# Mutating an antibody Fv against a NifU-related protein

The target is nitrogen fixation protein NifU-related protein.

Target sequence: MSEKEIYSELILDLYRNPVNFGSLGKADISVEGGNPLCGDEVKFELRVSKGKIEEIMFSGHGCAISRAAESLLTEMVKGKTLHEVEKLTEKDMFGLLGNVIQTRVKCALLGLVVLKEGIRAYGKNPERKAVVTGIRI

Starting Fv, numbered sequentially along its heavy (H:) and light (L:) chains: VH: QVQLVQSGAEVKKPGSSVKVSCKASGYTSTIDIINWVRQAPGQGLEWIGQIFVSFDFTNYNAKFQGRVTITVDKSTTTAYMELSSLRSEDTAVYFCAGVGEDDDSFSFAYWGQGTTVTVSS VL: DIQMTQSPSSLSASVGDRVTITCKASQDIDDELAWYQQKPGKAPKFLIYYADKLDWGVPDRFSGSGSGTDFTLTISSLQPEDFATYFCQQVYSRTLTFGQGTKLEIK

Co-folded model of the target and the binder:
Amino acid sequence: MSEKEIYSELILDLYRNPVNFGSLGKADISVEGGNPLCGDEVKFELRVSKGKIEEIMFSGHGCAISRAAESLLTEMVKGKTLHEVEKLTEKDMFGLLGNVIQTRVKCALLGLVVLKEGIRAYGKNPERKAVVTGIRI
Amino acid sequence: QVQLVQSGAEVKKPGSSVKVSCKASGYTSTIDIINWVRQAPGQGLEWIGQIFVSFDFTNYNAKFQGRVTITVDKSTTTAYMELSSLRSEDTAVYFCAGVGEDDDSFSFAYWGQGTTVTVSS
Amino acid sequence: DIQMTQSPSSLSASVGDRVTITCKASQDIDDELAWYQQKPGKAPKFLIYYADKLDWGVPDRFSGSGSGTDFTLTISSLQPEDFATYFCQQVYSRTLTFGQGTKLEIK
């Protein structure tokens, strides 16, 4: 991390006290991925009811931006339909995080990419369950 | 031994569009980001935009926002830059440039040979 | 957008001379700066990343320095093949920008 990077107070708060951090005992979607360059790893576990995200937790480790992004993302997607989440883009994440420098773009977007891959896999599975690992960005 | 090979020169009328291709060959999985840069005759380099190859994220210079679309076809390892509503000021050599997969400097290590686009009536 | 201003716009020098080209950023970009060499009719060639680190195969007569807003490219003993235009580029922000270029001519 560059010493000249300036994090907003929100990002630092979410890095120290992440929201929705932990594990679900039973999940309909379990998806995991990472970014080797920044060392970030994230896992999402979701419960889905009637096509909506009923509960979501994340775990893993990473830089302040990655961890804050995952907290913000999980808060944003609670109660949304899977279709609504599939429509999220990088603009939504940058709207939550603020101005993200070039070297942190992958850290900022890791969670969104991983979450959307898990939702896509769930949508393809007639058993309404997805376990996806090894996603790299 | 990554090589970026661009499509040939184009002559266009004002108001039309151009789509320039940039095909990666060799160990193409080593390119993480494709950038597009142009250079008008006798002028410097101007960044147009970029696409992150591994996921669907594009980032454009505001000057070109609304007129440019950058895409990638992973099955053919080919990136495209389409510029619409062409005007004479868009006459330039257009380059694609690549950033390596594990390159945290984000510097443009690989360059295509350039594609001359001439806009004249 | 971050403006990158190079000085001088052009210069003439003799083989063997020490040449210095400067690049100034309109805001602090840490060390997120690259240098490129471009010969007429050719694509740019990558020289330096992180302000002071040479790419593979770049002759050691090239060096870079600086951080924050002020950066320099130095050629310690100019060779005939160094006749070119040199560009700096910031890679700090998501809108990447180049300096306007410095044309180096051999006397």

None of these binders has been made or tested, so every structure and binding effect is a prediction.

## CDR-H2, CDR-H3 and CDR-L3 around target Q102 and V105

The first candidate is H:S54I + L:V91Q + L:S93Y. The original H:S54 only grazes target I137, as L:V91 and L:S93 do Q102 (target residues carry no prefix). Modelled in complex with the target, the variant seems a weaker binder than the starting Fv, which remains the working design. No reliable pose emerges, so contacts cannot explain the loss.

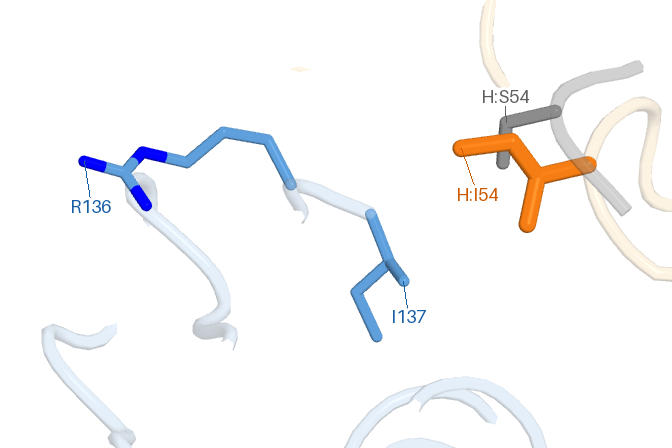
H:S54I beside R136 and I137, with the old side chain gray, the new one orange and target residues blue. Each close-up shows one of several predicted models, with close polar atoms joined by dashes; the description keeps to bonds found in a majority of the models.

In H:F52G + H:E101D + L:L96V, the original phenylalanine rests against V105 and K106, while the glutamate brushes L37 and the leucine Q102. Following these mutations, the target is expected to be bound less well. The pose is uncertain. Removing the ring is a plausible cause, but the three effects cannot be separated.

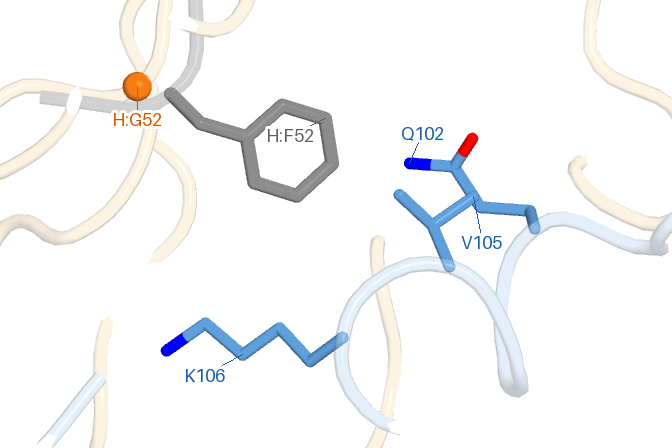
H:F52G overlaid on the earlier pose, near target Q102, V105 and K106.

L:R94Y replaces an arginine that lies against F94, V100 and V105 and hydrogen-bonds to the V100 backbone. The model suggests that this leaves affinity lower than before. It offers no dependable pose, though a rigid ring may fit poorly where a flexible chain sat.

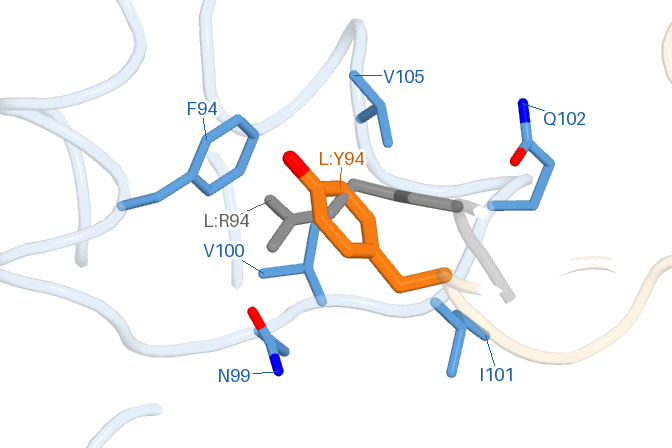
L:R94Y near target F94, V100, Q102 and V105.

The next candidate is H:D104E + H:F106L + L:S93P. Beforehand, H:D104 skims L37 and T103, H:F106 leans on Q102 and T103, and L:S93 skims Q102. As I read the prediction, this is a loss for binding, and the starting Fv stays. Without a trustworthy pose, the cause remains open.

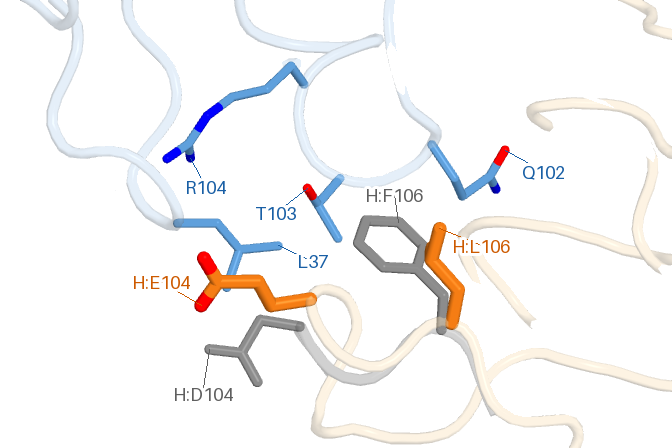
H:D104E + H:F106L overlaid on the earlier pose, near target L37, Q102, T103 and R104.

H:F52Y adds a hydroxyl to the ring contacting V105 and K106. Judged against the working design, the variant's predicted hold on the target is firmer, and the mutation is carried forward. Tyrosine keeps the same partners, so the contacts leave the gain unexplained.

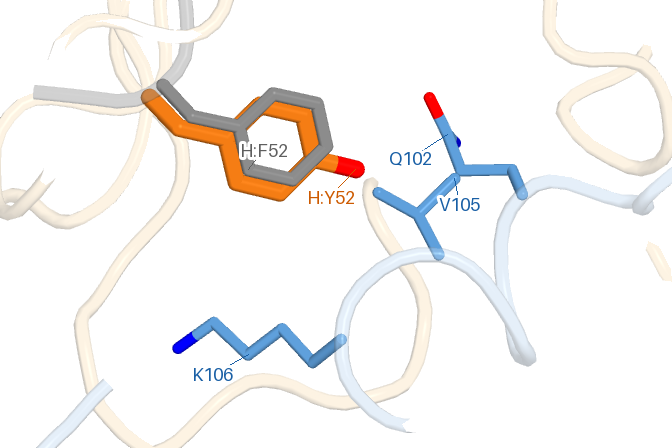
H:F52Y near target Q102, V105 and K106.

## CDR-L3 at target I101

L:Y92V changes a residue whose ring covers I101 and whose backbone hydrogen-bonds to that of Q102. For this variant, the computed affinity declines. The backbone bond survives but the I101 contact disappears, probably because valine is too short.

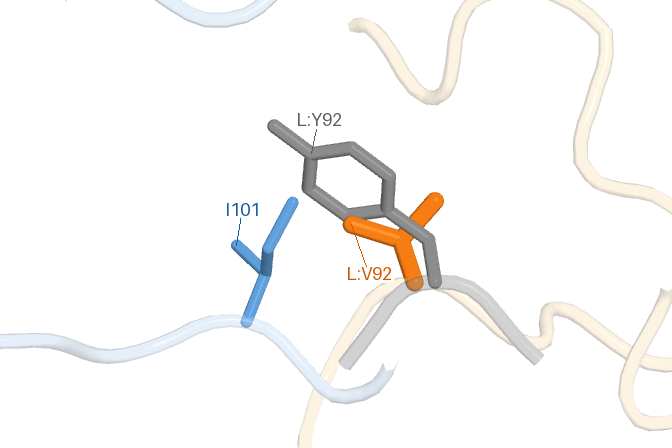
L:Y92V beside target I101.

L:Y92R exchanges the same ring on I101 for arginine. In the modelled complex, the variant seems no different as a binder, and tyrosine stays. Arginine preserves both contacts, suggesting that reach matters more here than aromaticity.

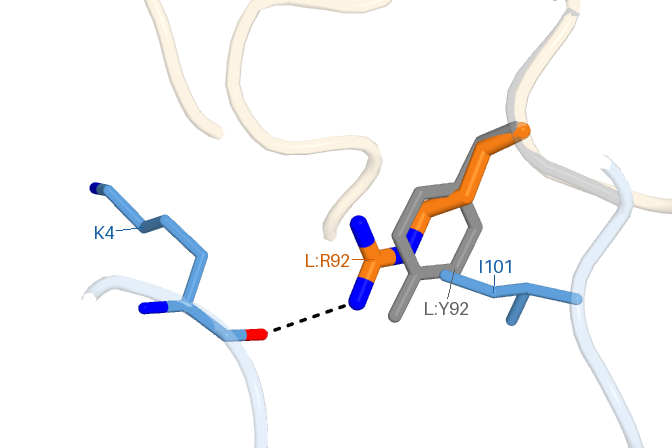
L:Y92R near target K4 and I101.

## CDR-H2 on the target helices

H:F57W enlarges a ring seated against E90, F94, V105 and L109. Following this mutation, the target is predicted to be bound far better, and the working design takes it up. Tryptophan gives up F94 but extends to V113 and I137. Nearby, the H:T58 backbone gains a hydrogen bond to K91, and H:F55 loses K106. The broader ring probably buries more of this largely nonpolar surface.

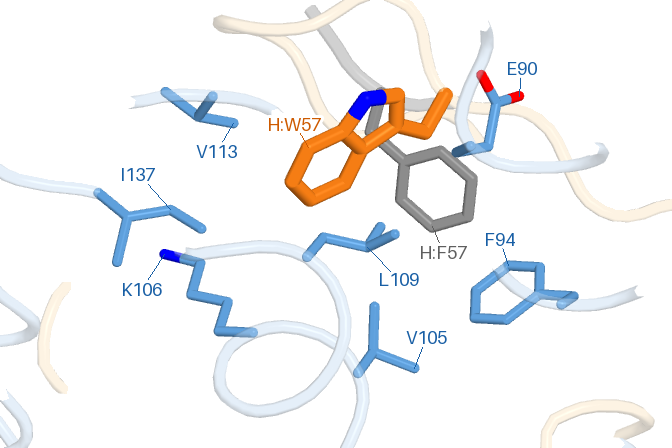
H:F57W among target E90, F94, V105, L109, V113 and I137.

H:W57I puts a smaller, branched side chain in place of that tryptophan on E90, V105, L109, V113 and I137. The model suggests far lower affinity, so tryptophan stays. No convincing pose results, but the loss fits a need for a broad ring.

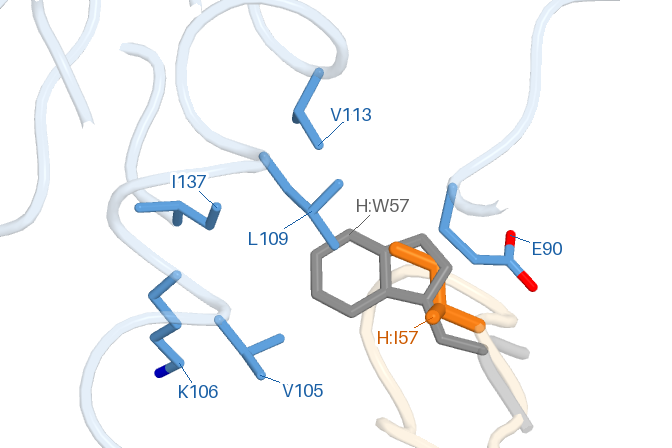
H:W57I among target E90, V105, L109, V113 and I137.

## CDR-H3 and the light chain around target T103

Next comes H:D103E + H:F106I + L:E32Y. Beforehand, H:D103 has no stable partner, H:F106 meets Q102 and T103, and L:E32 grazes T103. I read the prediction as no real change in binding, and the working design stands. H:E103 now reaches L37, H:I106 keeps the ring's partners, L:Y32 covers I101 and T103, and H:Y52 hydrogen-bonds to Q102. Added contacts evidently do not guarantee a predicted gain.

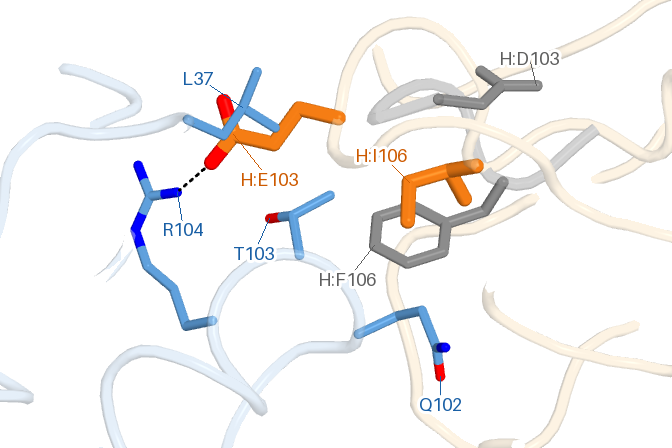
H:F106I + H:D103E near target L37, Q102, T103 and R104.

L:R94L removes an arginine that now touches F94, Q102 and V105 and bonds to the V100 backbone. Judged against the working design, the predicted hold is neither firmer nor looser, so the mutation is set aside. Leucine retains F94 and Q102. H:Y52 bonds to Q102, H:S54 meets I137 and H:F55 regains K106, while H:W57 loses V113 and I137 and H:T58 loses K91. These changes may cancel.

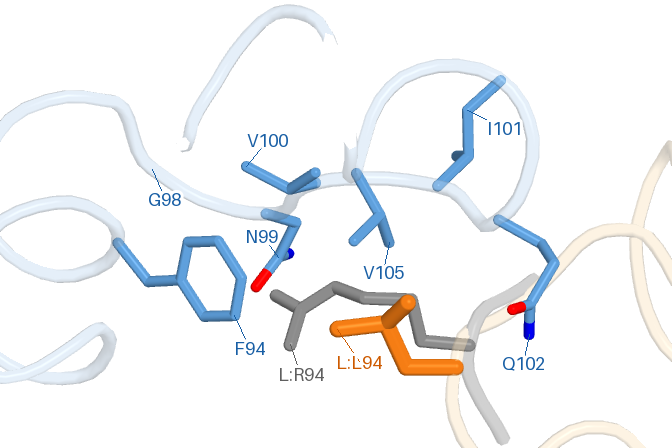
L:R94L near target F94, V100, Q102 and V105.

H:F106V + L:E32R + L:L96F alters the ring on Q102 and T103, plus light-chain residues that brush T103 and Q102 respectively. For this variant, predicted affinity declines sharply. The pose shifts: H:V106 keeps only T103, L:F96 meets Q102, H:W57 and L:R94 lose V105, and the bond to V100 breaks. L:R32 hydrogen-bonds to T103 but sits near positive R104, so repulsion may contribute.

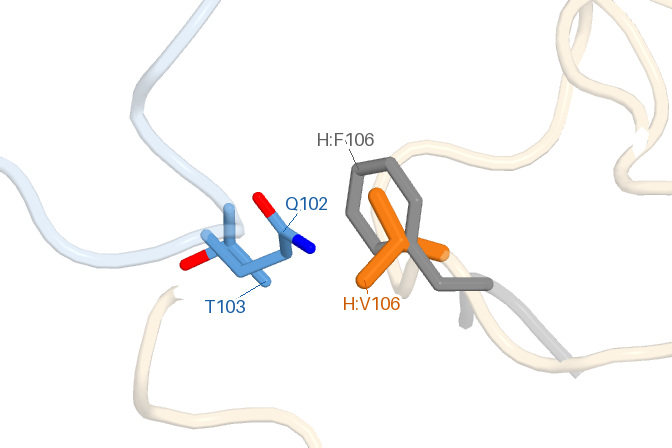
H:F106V beside target Q102 and T103.

H:D103E + L:E32Y + L:R94L recombines earlier mutations, replacing the unengaged aspartate, the glutamate grazing T103, and the arginine on F94, V100, Q102 and V105. Modelled with the target, the variant seems a stronger binder, and it becomes the working design.

In a shifted pose, H:E103 touches L37 and forms a salt bridge with K106. L:Y32 covers I101 and T103, and L:L94 contacts F94 and Q102, bonding to the latter through its backbone. H:Y52 bonds to Q102, H:S54 gains I137 and H:F55 regains K106, although H:W57 loses L109, V113 and I137. Each mutation appeared earlier in a neutral candidate, so the benefit may come from combining them, or from keeping H:F106.

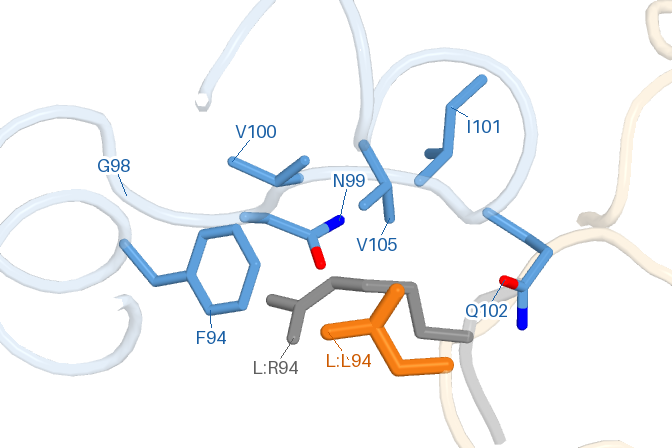
L:R94L with target F94, V100, I101, Q102 and V105.

## Aromatic contacts near target I101 and K106

In H:Y52K + H:S54D + L:Y92E, the outgoing H:Y52 hydrogen-bonds to Q102 and rests on V105 and K106. H:S54 touches I137, and L:Y92 covers I101 while bonding to Q102. Following these mutations, the target is expected to be bound far worse. There is no credible pose. Charges may be costly beside nonpolar residues, and the lysine could repel K106.

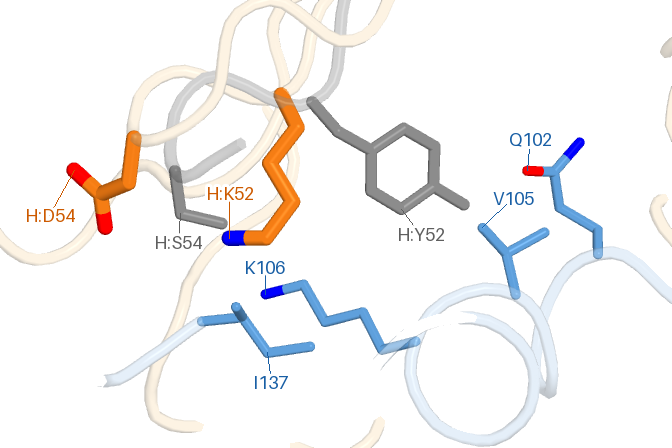
H:Y52K + H:S54D overlaid on the earlier pose, near target Q102, V105, K106 and I137.

L:D30W + L:Y50M + L:Y92S replaces an aspartate now only brushing K4, a tyrosine without a steady partner, and the ring on I101. The model suggests that affinity falls. L:W30 reaches I6, L:M50 stays unengaged, and L:S92 keeps the Q102 backbone bond but loses I101. That echoes valine at this position, making serine a plausible contributor.

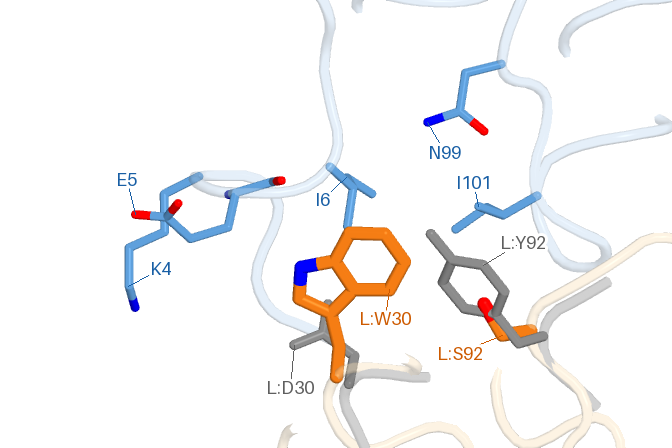
L:Y92S + L:D30W near target K4, I6 and I101.

H:Y52H + H:F55Y + L:Y50S changes the tyrosine on Q102, V105 and K106, the phenylalanine on K106, L109, V113 and I137, and the unengaged L:Y50. As I see it, the prediction is a large loss for binding. H:H52 merely grazes V105, while H:Y55 keeps V113 and I137 and bonds to the R136 backbone. H:S54 loses I137 and L:Y32 loses I101, though H:W57 gains L109 and L:L94 gains V100. Weaker packing around K106 may be responsible.

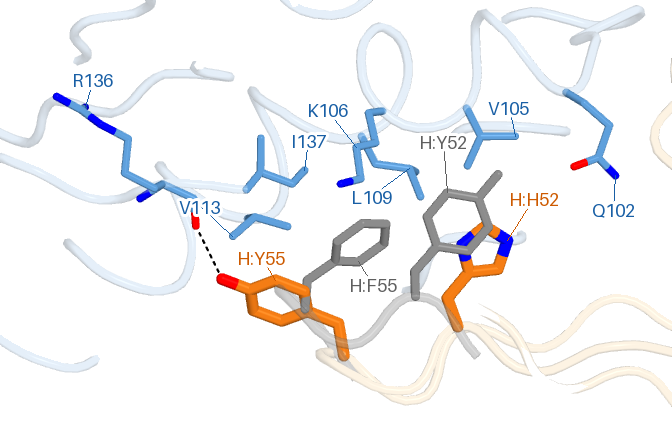
H:F55Y + H:Y52H near target Q102, V105, K106, V113, R136 and I137.

## The whole interface

The best design carries H:F52Y + H:F57W + H:D103E + L:E32Y + L:R94L and is predicted to bind far better than the start.

Final sequence: VH: QVQLVQSGAEVKKPGSSVKVSCKASGYTSTIDIINWVRQAPGQGLEWIGQIYVSFDWTNYNAKFQGRVTITVDKSTTTAYMELSSLRSEDTAVYFCAGVGEDEDSFSFAYWGQGTTVTVSS VL: DIQMTQSPSSLSASVGDRVTITCKASQDIDDYLAWYQQKPGKAPKFLIYYADKLDWGVPDRFSGSGSGTDFTLTISSLQPEDFATYFCQQVYSLTLTFGQGTKLEIK

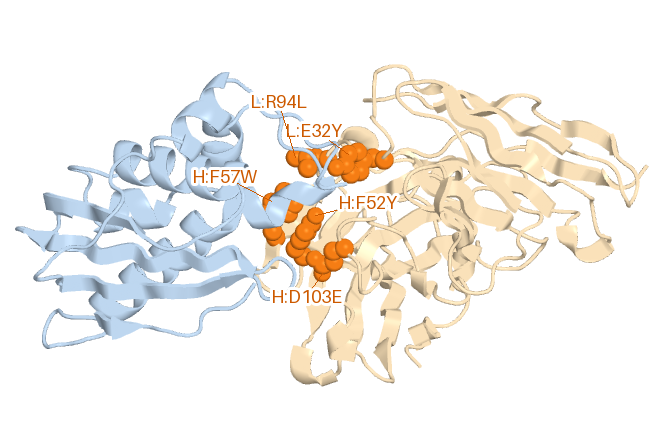
The final complex, with the target pale blue, the binder pale orange and mutated side chains as orange spheres.

The predictions favor aromatic H:Y52, H:F55 and H:W57 against the target's helices, with tryptophan giving the clearest gain. They also favor acidic partners for its positive charges: H:D32 and H:E103 for K106, and H:D104 for R104. Around I101 to T103, they favor H:F106, L:Y32 and a side chain at L:92 long enough to reach I101. Leucine appears to suit L:94 in combination with H:E103 and L:Y32.

They argue against shrinking H:57 or L:92 and against tyrosine at L:94. Less certainly, since these mutations came in groups, they discourage glycine, histidine or lysine at H:52 and a positive charge near R104.